# Side-chain replacements in a minibinder against a bacteriocin immunity protein

The target was a bacteriocin immunity protein from Bacilli.

Target sequence: MNKLKWFSSGVSRSNSATEIITDLLANLNGDVKTEPLQKVLIDYKDELEKQESSIPYILSRMNIAISNIMSKNGITLSPQQSDLMKQLTSLSYIRYGY

Starting binder sequence: SEEDEEEVFILIAAILVAAALGDKKEEEELKEEIEEFDNEIIVKMIEFAKEELEKTGDLSEKNLKVLDKYYEEYKRRLNQ

Structure prediction before any mutation:
Amino acid sequence: MNKLKWFSSGVSRSNSATEIITDLLANLNGDVKTEPLQKVLIDYKDELEKQESSIPYILSRMNIAISNIMSKNGITLSPQQSDLMKQLTSLSYIRYGY
Amino acid sequence: SEEDEEEVFILIAAILVAAALGDKKEEEELKEEIEEFDNEIIVKMIEFAKEELEKTGDLSEKNLKVLDKYYEEYKRRLNQ
């Protein structure tokens, strides 16, 4: 039972993450200032779709990369973009069922 | 344990994004969650997160300051 929950939860998080990334990329499209962030999101979406590593670990590495690229480039997100970003980062630490 | 290390790393990465968004309330809530873990694990995983930032090739001074703040706090607690 625990193995079934863990496996299903990982796939569900990956699907949710790629969906949110797609929405965020659509919102960011055409914004030259955020192009470095868009590249990070595209690269991690690809990695999530391949599922070659633990999903929580992929998401955590993505969060570090996002925070670094935003800080380095002085990227400020709109309220809608920030909300999507919070939804995305929460997937890494939300404990389903507990 | 390895599960505790993973959980702490996850929380540290989330803290960095909360700081980048300027969301101080979220950052404090995440800090409260990290407090449930042993200080030795927290310090170890802050060091690991710093290594991950160095791999990006361009270390953000803001992210380093956030990590250093937490490192010094939990390192001090270990010495008590």

All structures, and all judgments of whether binding rose, fell or held, were computed rather than measured.

## A20V and E26M

In the starting binder, the first reference, A20 on helix 1 lay against target S67 and M70, and E26 on helix 2 hydrogen-bonded to target Y93. The binder bearing A20V and E26M was predicted to stick far better and became the reference.

V20 also reached target S71, while M26 gave up the hydrogen bond to lie along target K86 and T89. Added nonpolar contact probably helped, though neither replacement was tested alone.

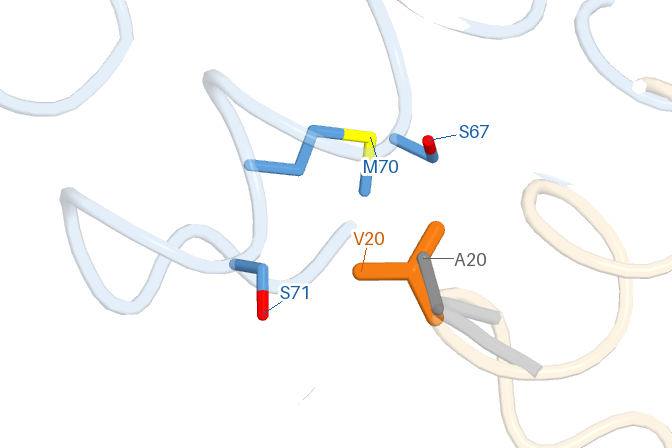
A20V, with the old side chain in gray, the new one in orange and target S67, M70 and S71 in blue. These views use one predicted model apiece and draw its polar contacts as dashes; the text follows the consensus of the predictions, so the two can differ.

## L21F and L53I

L21 on helix 1 touched target L77, M85 and K86, and L53 on helix 3 touched target I64 and N68. The computed verdict on L21F with L53I was destabilizing for binding, so the reference stayed.

F21 exchanged target L77 for M70, I53 kept only target I64, and binder D23 lost its salt bridge to target K86. The ring may have crowded its neighbors, or isoleucine may have lacked reach.

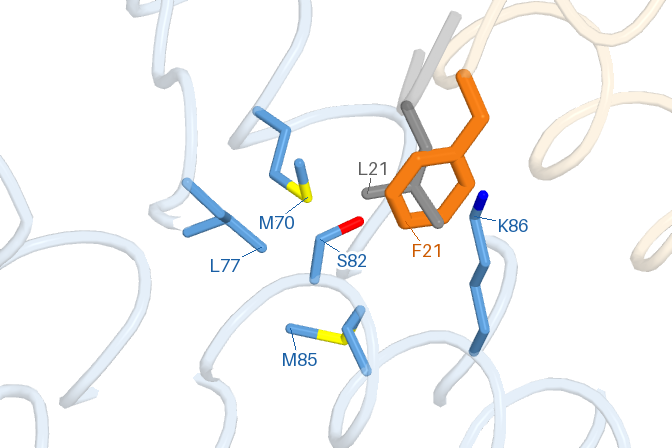
L21F among target M70, L77, M85 and K86.

## A13S and N63L

A13 on helix 1 rested on target S60 and I64, and binder N63 on helix 4 hydrogen-bonded to target S67. Given A13S and N63L, predicted binding rose, and both were carried forward.

S13 kept alanine's contacts and added a hydrogen bond to target N63, while L63 lay against target S67 and N68. A small hydroxyl finding a partner could explain the gain, but leucine's share was unresolved.

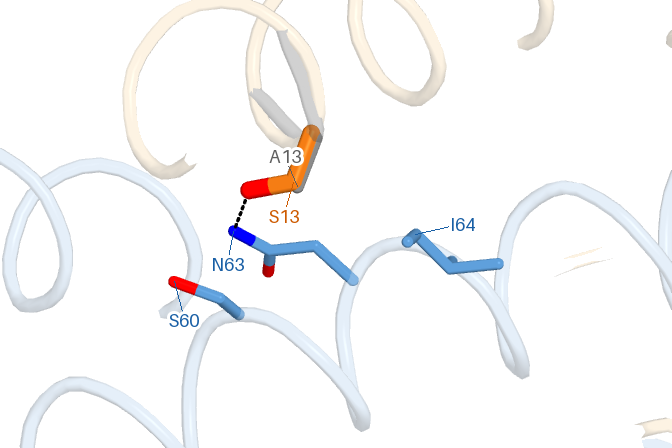
A13S beside target S60, N63 and I64.

## I10Q and D23R

I10 on helix 1 contacted target S92 and Y93, and loop residue D23 paired with target K86. Following I10Q and D23R, modelled binding was essentially unaltered, and neither was kept.

Q10 touched the same residues. R23 formed a salt bridge to target D83 and a hydrogen bond to target S82, gains perhaps offset by its positive charge near target K86.

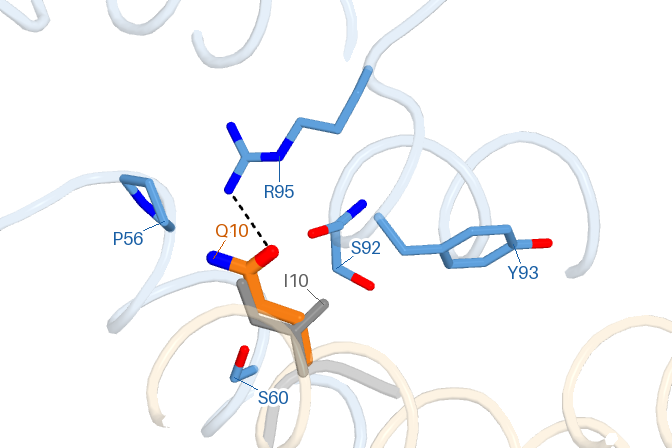
I10Q near target S92, Y93 and R95.

## E6L and L63Y

E6 on helix 1 had no lasting target contact, whereas binder L63 met target S67 and N68. Against the reference, E6L with L63Y was predicted to bind far more weakly and was dropped.

L6 still found no steady partner. Y63 hydrogen-bonded to target S67 and touched target S71, but binder L59 lost a backbone hydrogen bond to target K72. The bulky ring may have displaced the adjoining loop.

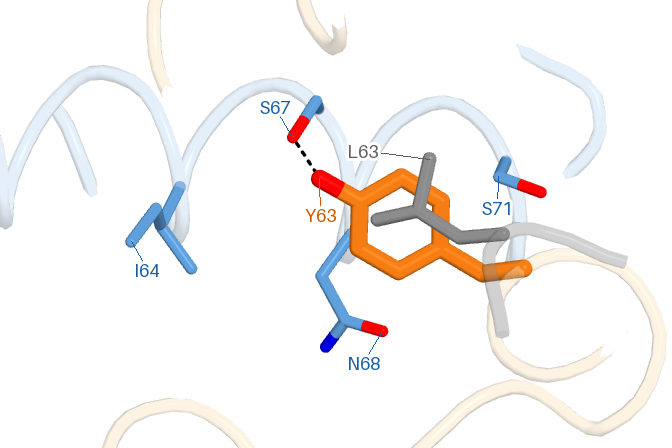
L63Y beside target I64, S67, N68 and S71.

## L53M and L63N

Binder L53 lay on target I64 and N68, and binder L63 on target S67 and N68. The design bearing L53M and L63N was predicted to engage the target more tightly and became the reference.

M53 touched target I64, and the restored asparagine hydrogen-bonded to target S67 and N68. Binder E52 gained a hydrogen bond to target Y57, V20 regained target S71, and D58 reached target I69, although the loop at 58 to 60 lost backbone hydrogen bonds. The pair may have let this side of the binder settle more favorably.

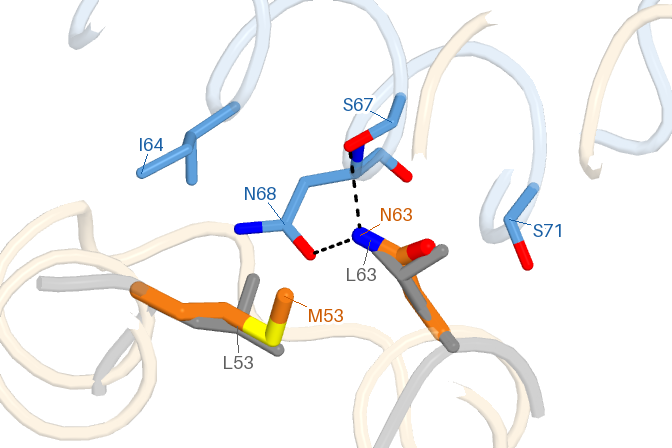
L53M and L63N with target I64, S67, N68 and S71.

## L21Y and G57P

Binder L21 contacted target M85 and K86, while loop residue G57 had no consistent partner. With L21Y and G57P, the binder was expected to stick far worse than the reference, which was retained.

Y21 added target M70 and P57 grazed target K72, but binder S13, V20 and D23 each lost some packing. An oversized ring or a loop strained by proline could have been responsible.

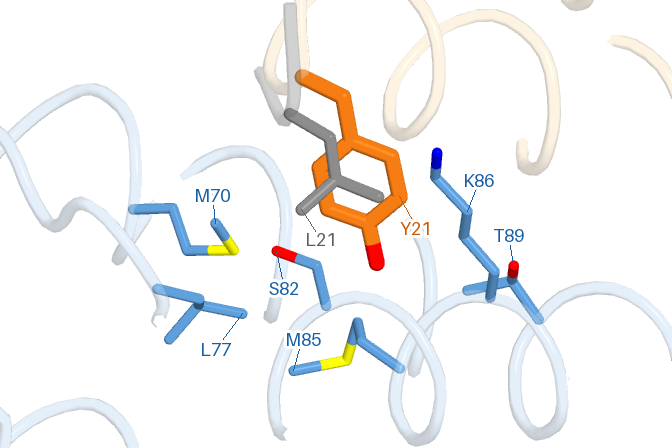
L21Y among target M70, L77, M85 and K86.

## E3Y and L16T

On helix 1, E3 made no stable contact and L16 only brushed target I64 and S67. E3Y with L16T was computed to be roughly neutral for binding and was not adopted.

Y3 remained unengaged, and T16 hydrogen-bonded to target S67. That bond may only have repaid the cost of stripping water from the hydroxyl.

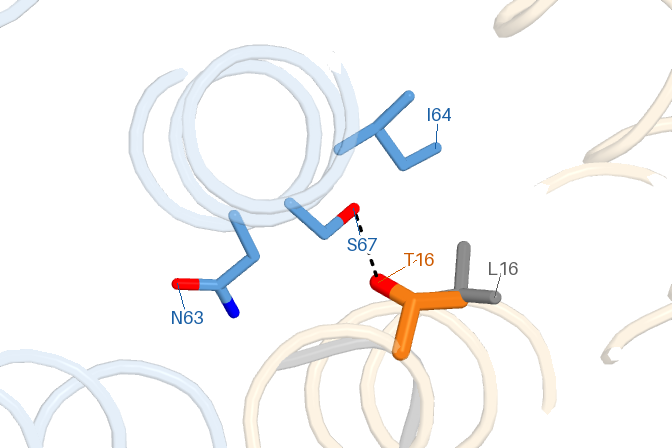
L16T beside target N63, I64 and S67.

## A14S and L30Y

A14 on helix 1 and L30 on helix 2 both leaned on target Y93. Given A14S and L30Y, predicted binding dropped, and the reference stood.

S14 instead hydrogen-bonded to target S92, and Y30 moved to target T89. Binder E33 picked up target Y93 and, with binder E36, formed salt bridges to target R95. These apparently did not make up for the nonpolar cover lost from the tyrosine ring.

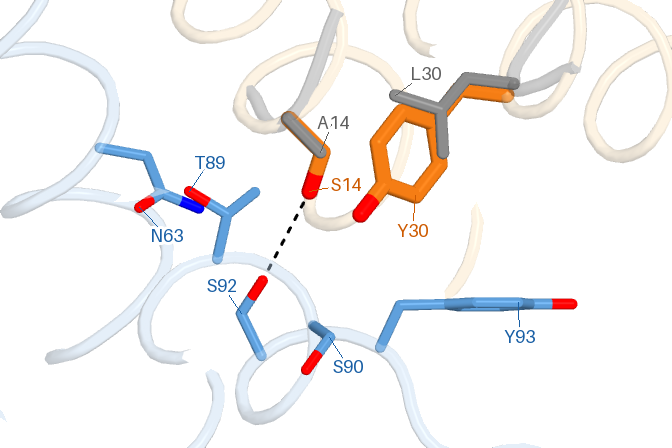
A14S and L30Y with target T89, S92 and Y93.

## F9L and L30N

F9 on helix 1 spanned target Y57, S60 and I64, and binder L30 touched target Y93. Following F9L and L30N, modelled binding was reduced, and both were discarded.

L9 no longer reached target I64, nor did binder S13. N30 stayed on target Y93 and hydrogen-bonded to it. Thinner hydrophobic contact at either site was a plausible cause.

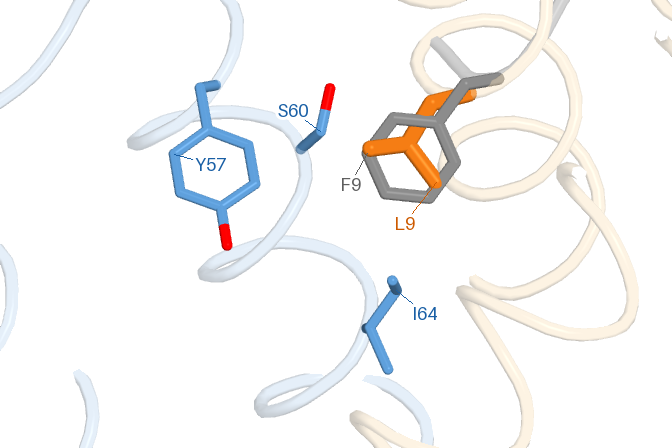
F9L beside target Y57, S60 and I64.

## I10M and T56D

Binder I10 touched target S92 and Y93, and T56 on helix 3 hydrogen-bonded to target N68. I10M with T56D was about equivalent to the reference in predicted binding and did not displace it.

M10 traded target Y93 for P56, while D56 kept the hydrogen bond and added target A65. Both seemed to do much the same work as their predecessors.

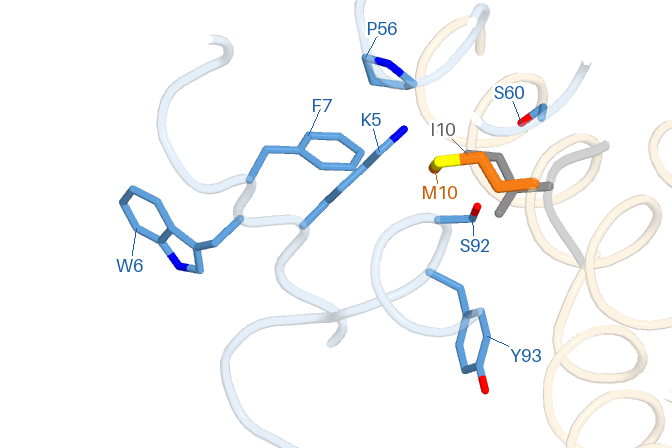
I10M near target P56, S60, S92 and Y93.

## D58F and S60T

In the loop before helix 4, D58 touched target I69 and formed a salt bridge with target K72. Binder S60 met target N68, S71 and K72, hydrogen-bonding to S71. The design bearing D58F and S60T was predicted to engage far less tightly and was set aside.

F58 shifted to target A65 and N68, and T60 retained only target N68. Binder E52 and T56 also lost their hydrogen bonds, suggesting that a wider polar network had come apart.

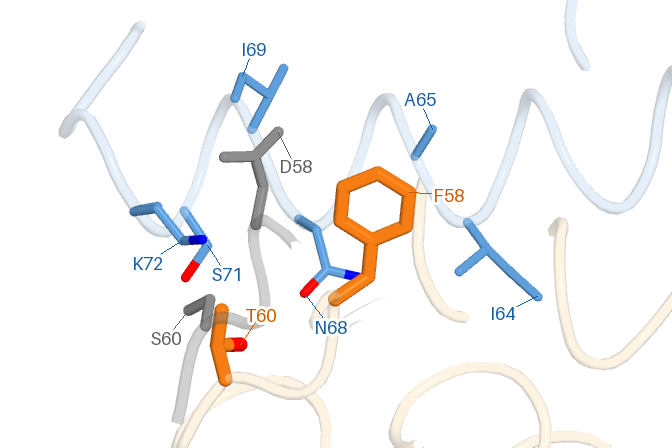
D58F and S60T with target A65, N68, I69, S71 and K72.

## L21Y and E52Y

Binder L21 sat against target M85 and K86, and E52 on helix 3 hydrogen-bonded to target Y57. The binder bearing L21Y and E52Y was predicted to stick far worse, leaving the reference unchanged.

Y21 added target M70 and L77, and Y52 left target Y57 for R61 and I64. Every design with a ring at 21 lost the contact of binder V20 with target S71, which suggested crowding, although each carried a second replacement.

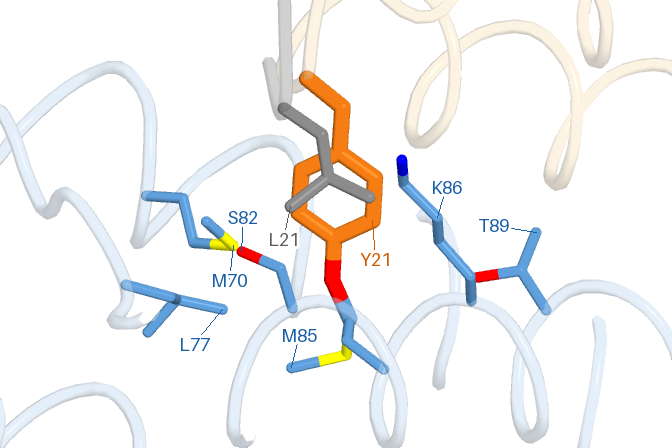
L21Y with target M70, L77, M85, K86 and T89.

## S13L and N63Q

Binder S13 nestled among target S60, N63 and I64, and binder N63 hydrogen-bonded to target S67 and N68. The computed verdict on S13L with N63Q was strongly destabilizing for binding, and neither was retained.

The binder could not be placed reliably, so no contacts explained the result. Leucine may have been too large for a site that had accepted alanine and serine.

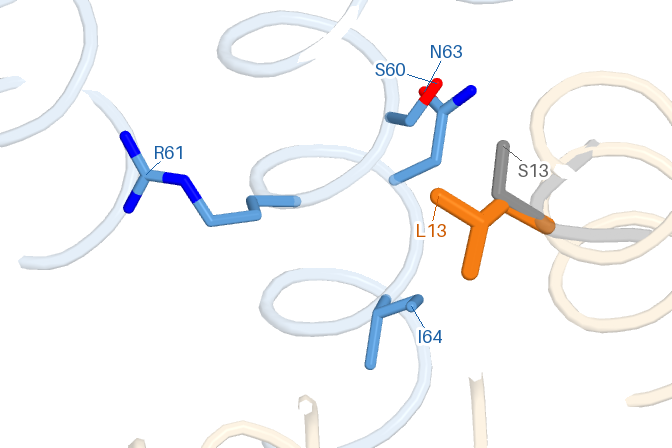
S13L, superimposed on the reference pose, with target S60, R61, N63 and I64.

## E52W and K62R

Binder E52 lay against target Y57 and hydrogen-bonded to it, while K62 on helix 4 skimmed target S71. Given E52W and K62R, expected binding fell, and the reference was kept.

R62 settled onto target S71, and W52 turned to target R61 and I64, as tyrosine had. Binder F9 also lost target Y57, so uncovering that ring may have outweighed new backbone hydrogen bonds from the loop.

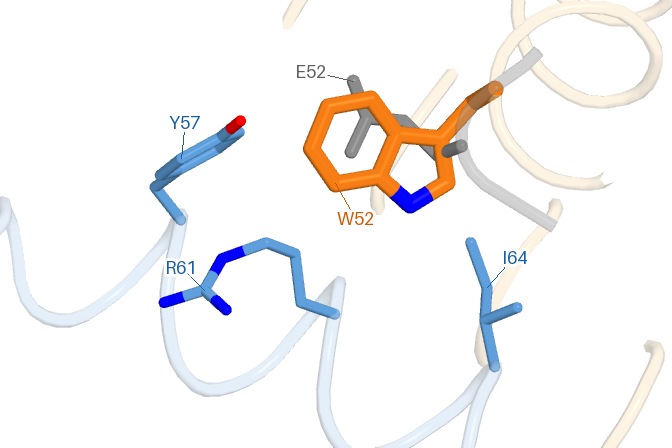
E52W near target Y57, R61 and I64.

## L16A and A49K

Binder L16 lightly touched target I64 and S67, and A49 on helix 3 just reached target I64. Following L16A and A49K, predicted binding was greatly reduced, and the pair was dropped.

A16 remained a glancing contact, while K49 pressed on target I64. Binder F9 lost target Y57 and I64, and L21 lost target K86. A long, charged side chain may have disturbed this hydrophobic patch, or shortening L16 may have loosened the binder's own core.

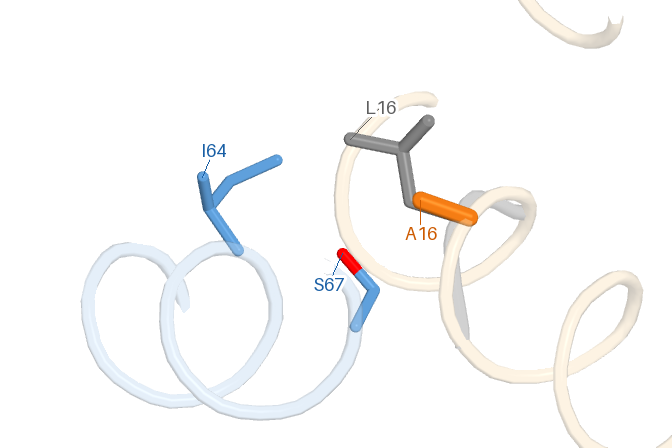
L16A beside target I64 and S67.

## I10N and V17I

On helix 1, I10 contacted target S92 and Y93, and V17 contacted target N63 and T89. Against the reference, I10N with V17I was about equivalent in modelled binding and was not carried forward.

N10 added hydrogen bonds to target S60 and the backbone of target S92, and I17 also reached target I66, S67 and M85. The contacts did not explain why no gain followed.

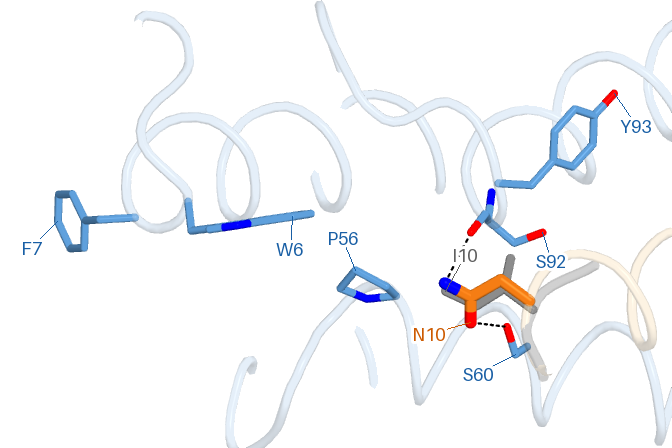
I10N near target P56, S60, S92 and Y93.

## The design with A13S, A20V, E26M and L53M

The best design overall carried these four replacements, with binder position 63 back at asparagine. It was predicted to bind far better than the start, through a confidently modelled interface.

Final binder sequence: SEEDEEEVFILISAILVAAVLGDKKMEEELKEEIEEFDNEIIVKMIEFAKEEMEKTGDLSEKNLKVLDKYYEEYKRRLNQ

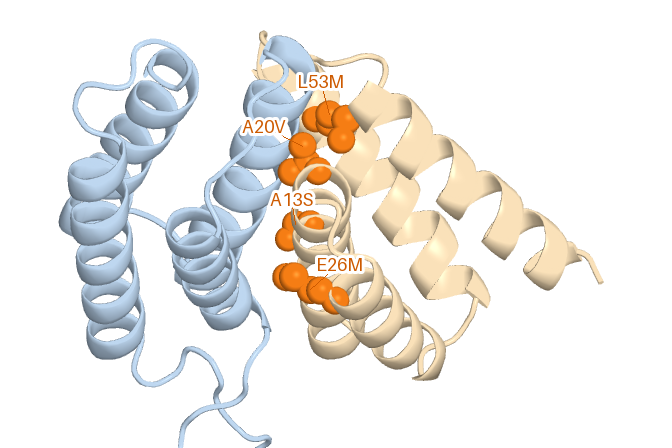
The final complex, with the target in pale blue, the binder in pale orange and the side chains of S13, V20, M26 and M53 as orange spheres.

## What the predictions favored

Because replacements came in pairs, preferences at single positions remained inferences. Binder helix 1 carried much of the interface. There the predictions favored phenylalanine at 9 across target Y57 and I64, a small residue such as serine at 13 by target N63, and aliphatic side chains at 17, 20 and 21. They also favored methionine at 26 along target K86 and T89, and nonpolar A14 and L30 against target Y93. Binder position 10 accepted both polar and nonpolar residues.

Elsewhere they favored methionine at 53 on target I64, amid polar binder residues: E52 for target Y57, threonine or aspartate at 56 for target N68, D58 for target K72, S60 for target S71, and N63 for target S67 and N68, though leucine was also tolerated there.

The predictions disfavored designs with aromatic rings at binder positions 21, 30, 52, 58 or 63, leucine at 13, lysine at 49 or proline at 57. New contacts seldom helped when they cost the packing around target Y57, I64 and Y93 or the loop's side-chain bonds to target S71 and K72.